Engineer: Which surface does this minibinder cover on its target, phosphopantetheine adenylyltransferase from Sulfurimonadaceae?

Target: MHKIALYPGTFDPITNGHYDIIERGIRLFDEVIVAVAESRDKRPMFTLEERVEMTKLAVAHLERVRVVGFDNLTVELANTLDATVLIRGLRAVSDFEFELQLGYLNNSLDPKIETVYLMPKLKHAFISSSIVRNLLKFNGKTEHLLPAPVQDVIWSMKSCTLPEATPCT

Starting binder: QSKKEEEEQFKKMIKKGRKVVKKAFKRQEKAEEESDDDDDEDEDIPIIIKFRRDENGKWKAYISLIYYENGKEKEEKVELN

A model of the two together, with the target as the first chain:
Amino acid sequence: MHKIALYPGTFDPITNGHYDIIERGIRLFDEVIVAVAESRDKRPMFTLEERVEMTKLAVAHLERVRVVGFDNLTVELANTLDATVLIRGLRAVSDFEFELQLGYLNNSLDPKIETVYLMPKLKHAFISSSIVRNLLKFNGKTEHLLPAPVQDVIWSMKSCTLPEATPCT
Amino acid sequence: QSKKEEEEQFKKMIKKGRKVVKKAFKRQEKAEEESDDDDDEDEDIPIIIKFRRDENGKWKAYISLIYYENGKEKEEKVELN
Repeated sequence: MHKIALYPGTFDPITNGHYDIIERGIRLFDEVIVAVAESRDKRPMFTLEERVEMTKLAVAHLERVRVVGFDNLTVELANTLDATVLIRGLRAVSDFEFELQLGYLNNSLDPKIETVYLMPKLKHAFISSSIVRNLLKFNGKTEHLLPAPVQDVIWSMKSCTLPEATPCT
Repeated sequence: QSKKEEEEQFKKMIKKGRKVVKKAFKRQEKAEEESDDDDDEDEDIPIIIKFRRDENGKWKAYISLIYYENGKEKEEKVELN
């Protein structure tokens, strides 16, 4: 049976931790669709279009991986794309309670959809987009945290730290 | 009243699940300690949570670990409720 898995997230930006999970996903499923959420209420650092572009560049060399943006319910998108599995990263035991609640909610909305949790390598477990965003804000080094094409795009975009409210430095 | 019972059942499920997840993290940590090459391919230990209806329509939740032991694939499956 052809199995399509959906990997939803904000990806603001995609990190080596996310990439680790994507690589694991293509070893388990026939196709992985990386679904970049609009996430307006989180006020992401990068626009949806920028995050989709960076994610596409990060996975450009991987076969059986697609990238889409979305702003509806995750289970609705999964149905549209014929994905029967949701992939989630599980970085620590402490994340389990939230992930169980989320999995139950998604299954109650659509019983055909199951959630698979993948643990990144321990060396990638501490990489988070929020740490990356803080480093970018203060011109810190991110080479070891991001896929190389993503790093290149971000530096080409960035001329200052934050918009008008906060000057560079 | 049934809200309170559901919440208590969920807490039991969380407790059982955390034990399985903790075992998975411990297996990954042990494998990395035994390997001097941390950059090589490590064992994938997917954690699978499934919700299913039994023949009577009662929902069940399961958590599974899939790992390798002595070159053979193993599945450790735990019913959460």

Analyst: It covers an exposed strand, Glu114 to Leu118, the loop that follows, and neighbouring helices carrying Arg24, Phe96 and Tyr104. The binder meets them mainly with its first helix, its first strand and the acidic loop between. Every structure and outcome here comes from prediction, with no binding measured.

Engineer: How would you characterise the impact of Q28E+I45L+I63F on the bound state?

Analyst: It is predicted to be greatly destabilised. In the parent sequence, helix residue Gln28 hydrogen-bonds to the target's Pro120 backbone, loop residue Ile45 rests on Met119, and Ile63 in the second strand meets Phe96. The mutant has no reliable placement, so its contacts cannot identify the cause. We keep the parent sequence.

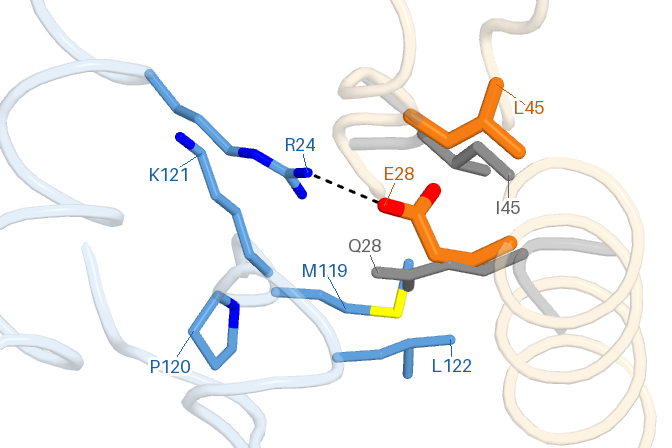
Q28E and I45L near the target's Met119 and Pro120, with old side chains gray, new ones orange and target residues blue. Throughout, dashed lines are the polar contacts of just the one model drawn; only those that persist from model to model count as bonds in the text.

Engineer: Does I14N reduce the binder's affinity?

Analyst: No, predicted affinity seems steady. Ile14, in the first helix, lies against the target's Glu97 and Leu100. Asparagine keeps only Glu97, while the binder's Phe10 and Arg18 gain contacts nearby. A hydrophobic side chain seems optional here, but without a gain we keep isoleucine.

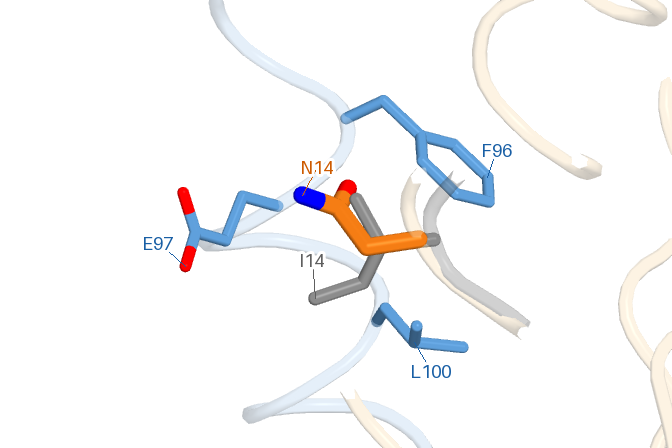
I14N beside the target's Phe96, Glu97 and Leu100.

Engineer: In what direction, if any, would I14S+E43Q+P46Q move binding?

Analyst: Predicted binding stays put, and so does the parent sequence. Ser14 only grazes the target helix, loop residue Gln43 loses a faint contact with the target's Arg24, and strand residue Gln46 brushes Leu28 where proline sat against it. The binder's Ile47 loses its backbone bond to Tyr117, but a new salt bridge from its Asp44 to Lys121 may help compensate.

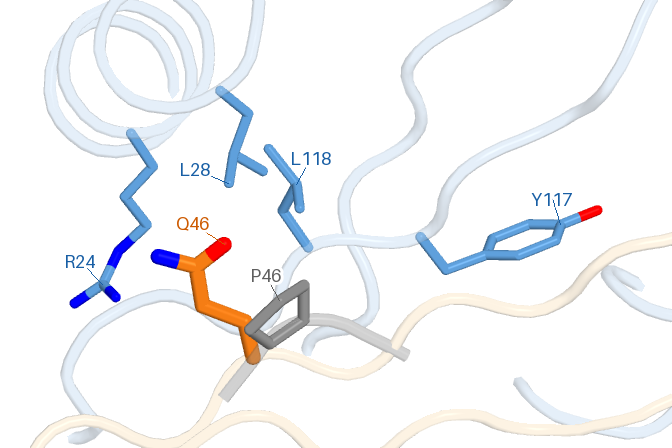
P46Q with the target's Arg24, Leu28, Tyr117 and Leu118.

Engineer: I'm thinking about V21P+A24I+E41D. Worth it?

Analyst: Probably not; binding is predicted to fall sharply, with no dependable bound arrangement. In the parent sequence, which we keep, Val21 sits against the target's Leu90, Val93 and Phe96, Ala24 meets Met119, and loop residue Glu41 skims Arg27. Proline may disrupt the binder's first helix, and isoleucine may crowd that helix's contact face, but neither is tested alone.

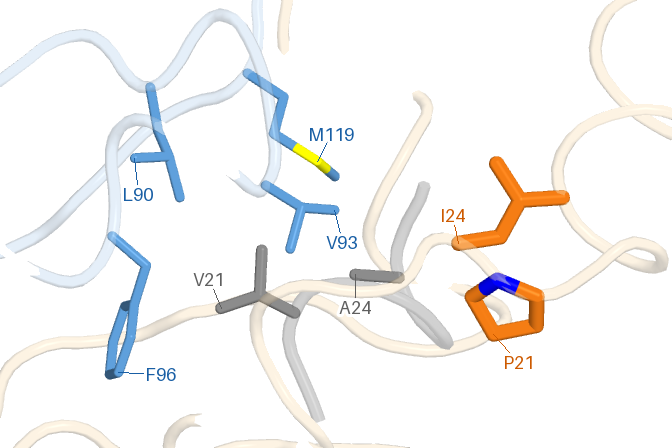
V21P and A24I, laid onto the parent sequence's pose, near the target's Leu90, Val93, Phe96 and Met119.

Engineer: If we introduced F10M+E32Q+F51P, should we expect the binder to improve?

Analyst: No, expect a decline, so we leave these out. In the helix, Met10 shifts from the target's Leu100 to Tyr104, and Gln32 still touches Leu122 but loses the hydrogen bond to its backbone. Strand residue Phe51 covers the target's Gly103, Tyr104 and Asn107. Proline stays near them, but lacks the broad ring and suits strands poorly, which may contribute.

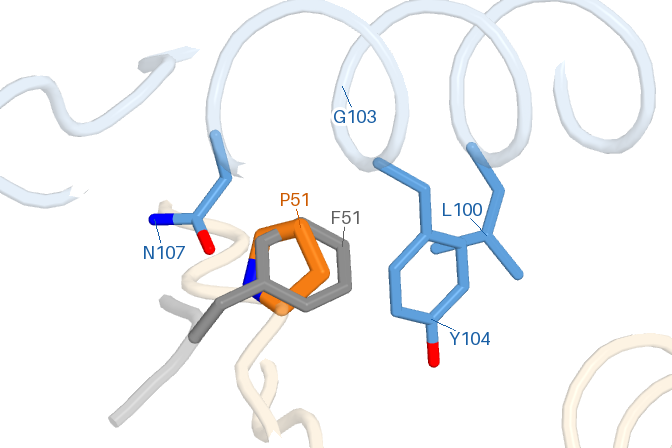
F51P facing the target's Leu100, Gly103, Tyr104 and Asn107.

Engineer: Should I45E+P46M+I49V be considered a downgrade from the parent sequence?

Analyst: No, a predicted upgrade, and it becomes the parent sequence. Glu45 still leans on the target's Met119. Met46 keeps Leu28 and also reaches Val116. Val49 gives up Phe96 and Leu100 but retains Tyr117 and the backbone bond to Thr115. Methionine's longer hydrophobic side chain and free backbone amide plausibly suit this strand better than proline, though the credit belongs to the whole set.

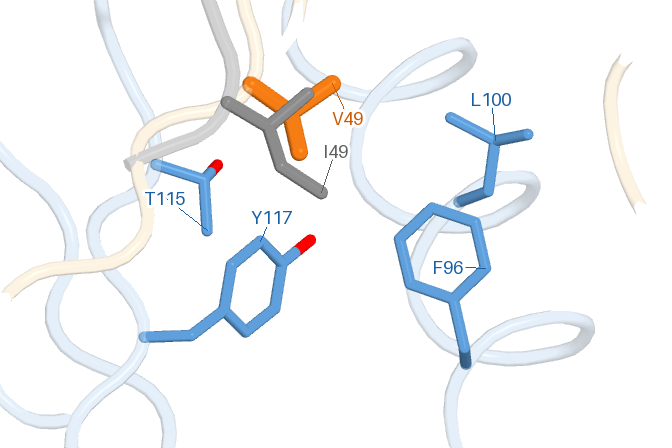
I49V among the target's Phe96, Leu100, Thr115 and Tyr117.

Engineer: What does F25Y+D44W+E45I do to the bound state?

Analyst: It is destabilised in the model, and the parent sequence stands. Helix residue Phe25 nestles against the target's Leu90 to Val93 and Met119. Tyrosine adds hydrogen bonds to the backbone there but loses packing on Leu90 and Val93. Trp44 trades salt bridges with Arg24 and Arg27 for packing on Arg24 and Lys121, while Ile45 keeps Met119. The new hydrogen bonds may not repay the cost of burying a hydroxyl, or tryptophan may be too bulky.

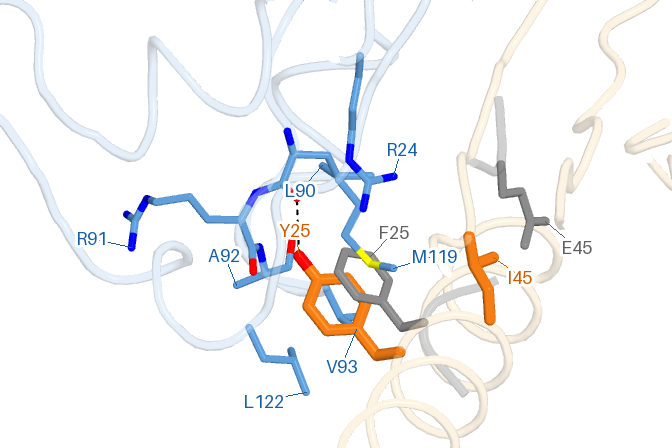
F25Y and E45I near the target's Leu90, Arg91, Ala92, Val93 and Met119.

Engineer: Does D38E lower affinity?

Analyst: No, computed affinity holds level, so it is not adopted. The longer acid in the binder's loop keeps the salt bridge to the target's Lys123 and drops the contact with Lys121. Either length seems acceptable.

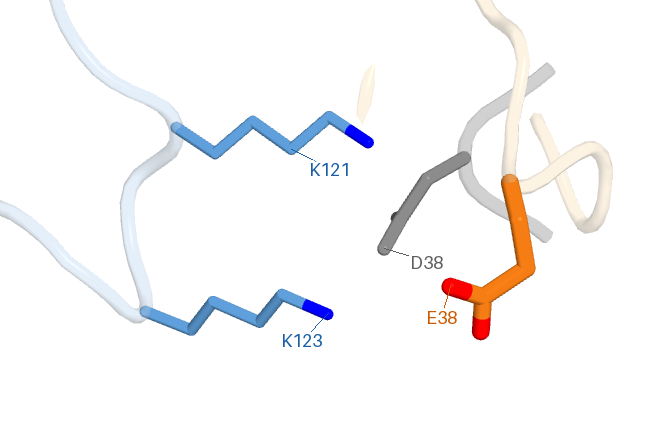
D38E near the target's Lys121 and Lys123.

Engineer: Which way would I14A+D38E+E73R move binding?

Analyst: Upward, by prediction, and all three carry forward. Ala14 touches the target's Glu97 as isoleucine does, Glu38 now only brushes Lys121, and position 73, in the third strand, has no lasting target contact before or after. The contacts don't explain the gain. Alanine does favor helices, and D38E alone is neutral, but the cause remains open.

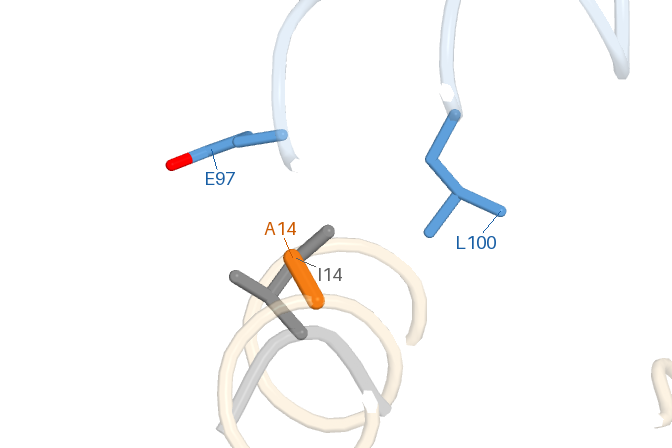
I14A beside the target's Glu97 and Leu100.

Engineer: Is D44V worth making?

Analyst: Probably, yes. A gain in binding is predicted, and it joins the parent sequence. This loop position gives up salt bridges to the target's Arg24 and Arg27, instead bonding to Arg24 through its backbone and resting on Met119. The binder's Ala24, Glu45 and Ile47 release Met119, while its Val21 gains Leu90 and Val93 and its Phe25 gains Leu122. Exposed salt bridges are often worth little, and a compact hydrophobic residue may let the helix seat better.

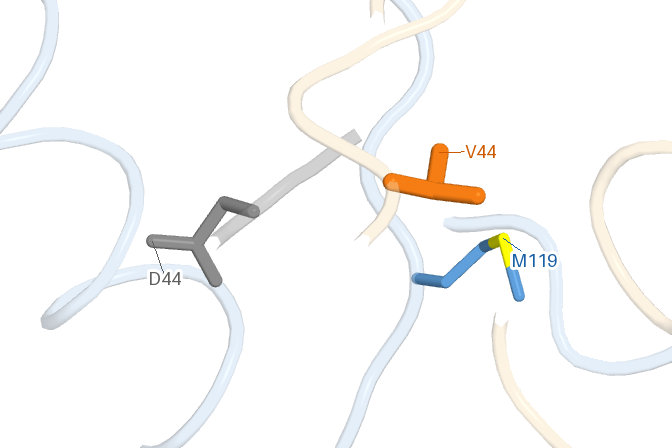
D44V near the target's Met119, with the old binder laid onto the new pose.

Engineer: Should we expect improvement from E32Y+E43D+I47R?

Analyst: No, expect a steep decline; we keep the parent sequence. Tyr32 touches the target's Leu122 without glutamate's hydrogen bond, and the shorter Asp43 loses the salt bridge to Arg24. Ile47 pairs its backbone with the target's Tyr117 and packs against it, whereas arginine hardly reaches it. A charge in that hydrophobic seam may loosen the strand pairing, though all three replacements shed interactions.

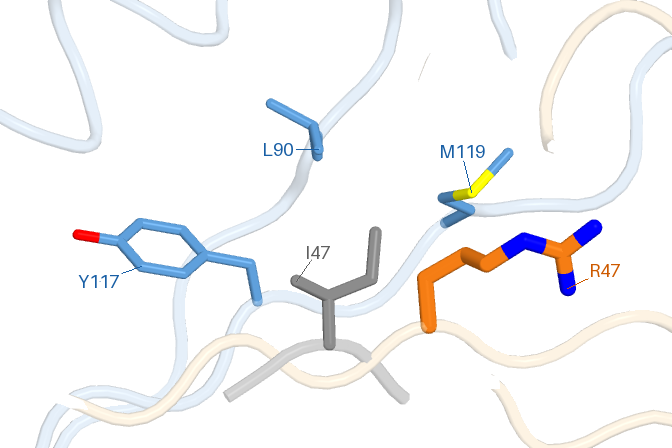
I47R with the target's Leu90, Tyr117 and Met119.

Engineer: Would R18H+A24I+K50N count as a downgrade?

Analyst: Yes, a large predicted downgrade, so it is set aside. Helix residue Arg18 lays its long chain over the target's Val93 and Phe96 and forms a salt bridge with Glu97. Histidine keeps only Val93. Ile24 makes no more of Met119 than alanine, and strand residue Asn50 slips away from Glu114. Lost reach and positive charge near those glutamates could both matter.

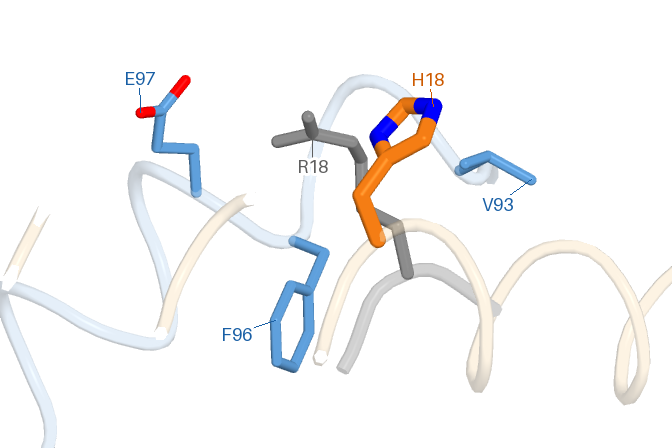
R18H beside the target's Val93, Phe96 and Glu97.

Engineer: How does K11W+E43I+F51A affect the bound state?

Analyst: It is strongly destabilised in the prediction, and the parent sequence stays. Helix residue Trp11 gains packing on the target's Glu97, but Ile43 loses the Arg24 salt bridge. Ala51 makes just a backbone bond to Asn107, abandoning the patch from Leu100 to Tyr104. Together with the proline mutant, this suggests the ring matters, perhaps because the target's Gly103 leaves room for it.

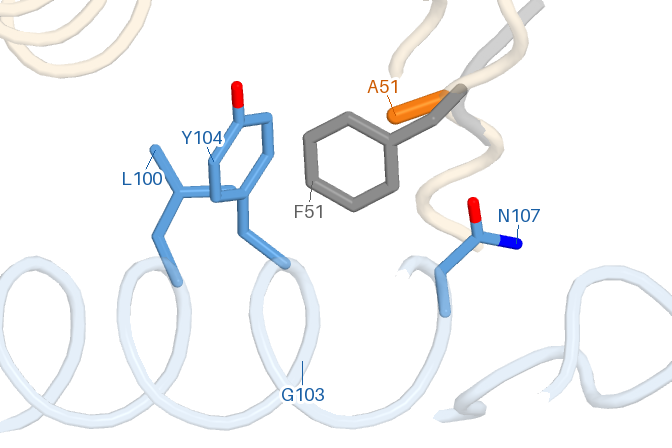
F51A facing the target's Leu100, Gly103, Tyr104 and Asn107.

Engineer: Does D36E cost any affinity?

Analyst: No, modelled affinity is about the same. Neither acid at this binder loop position holds on to the target, and the charge is unchanged. We keep aspartate.

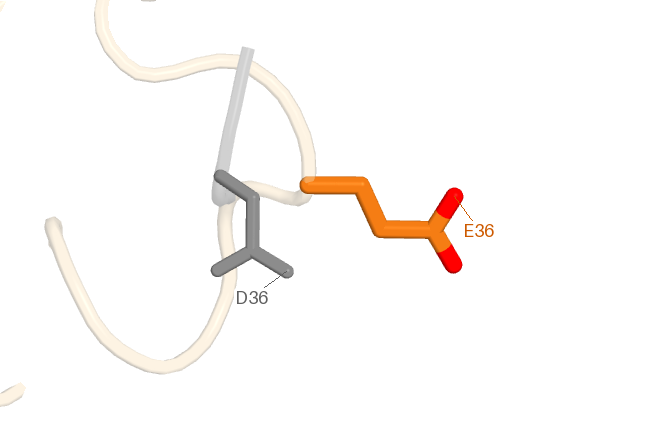
D36E, with no target residue close enough to be drawn.

Engineer: Where would A24K+I47L+K50Y take binding?

Analyst: Far downward, as computed, so none is kept. Lys24 leans on the target's Met119, Leu47 preserves the Tyr117 contacts, and Tyr50 scarcely meets Glu114. The binder's Phe25 and Gln28 lose Leu122, and its Glu43 loses Arg24. A larger residue at binder position 24 may displace the helix, though every such mutant carries other replacements too.

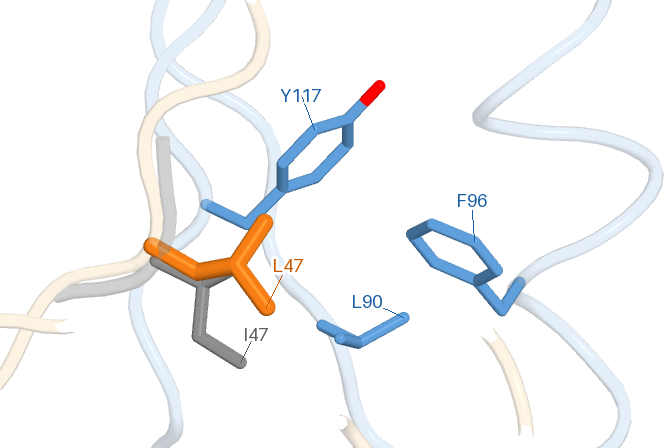
I47L with the target's Leu90, Phe96 and Tyr117.

Engineer: And F10L+K22A+W59L, is that worthwhile?

Analyst: Probably, yes; binding is predicted to rise, and we adopt it. Leu10 keeps the target's Leu100 and adds Tyr104, and Leu59, in the second strand, retains tryptophan's contact with Tyr104. Helix residue Ala22 only skims Val93, like the lysine before it. The binder's Glu6 gains a hydrogen bond to Tyr104, suggesting that the smaller leucines let the binder close around that ring.

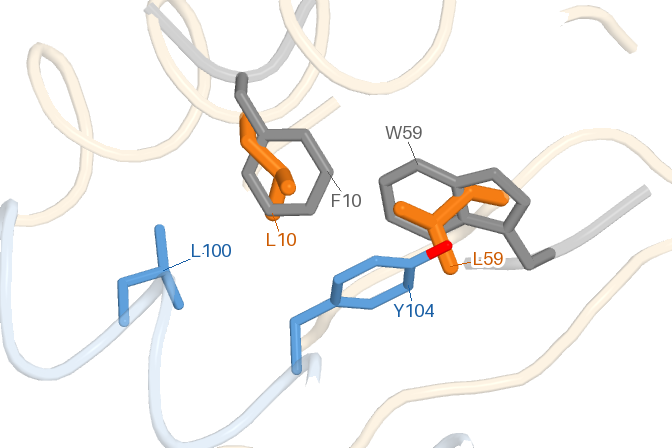
F10L and W59L beside the target's Leu100 and Tyr104.

Engineer: Which design comes out best overall?

Analyst: That last mutant. It is predicted to bind far better than the start, with a confidently modelled interface, and carries F10L+I14A+K22A+D38E+D44V+I45E+P46M+I49V+W59L+E73R.

Final binder: QSKKEEEEQLKKMAKKGRKVVAKAFKRQEKAEEESDDEDDEDEVEMIIVKFRRDENGKLKAYISLIYYENGKRKEEKVELN

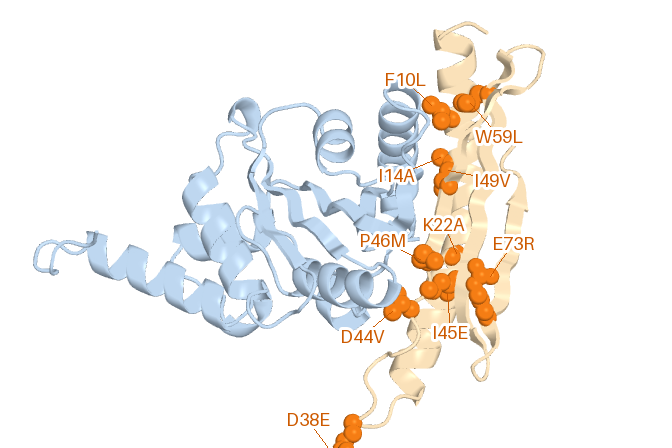
The whole final complex, with the target pale blue, the binder pale orange and side chains that differ from the start as orange spheres.

Engineer: What does this target want from a binder?

Analyst: The predictions favor a strand paired with the target's own, flanked by hydrophobic packing. On the binder, that means Met46 against Leu28 and Val116, branched Ile47 and Val49 against Tyr117, Lys50 beside Glu114, and Phe51 over Gly103, with leucines at 10 and 59 around Tyr104. The binder's helix supplies long, positive Arg18 for Phe96 and Glu97, Val21 for Phe96, Phe25 for the Leu90 to Val93 patch, and Glu32 for the Leu122 backbone. Compact valine suits loop position 44, while position 14 tolerates small or polar residues.

The predictions argue against proline at binder positions 21 and 51, bulk at 24, charge at 47, and losing Arg18, Lys50 or the Phe51 ring. Those cautions come from combined replacements, so they are less certain than the predicted benefit of Val44.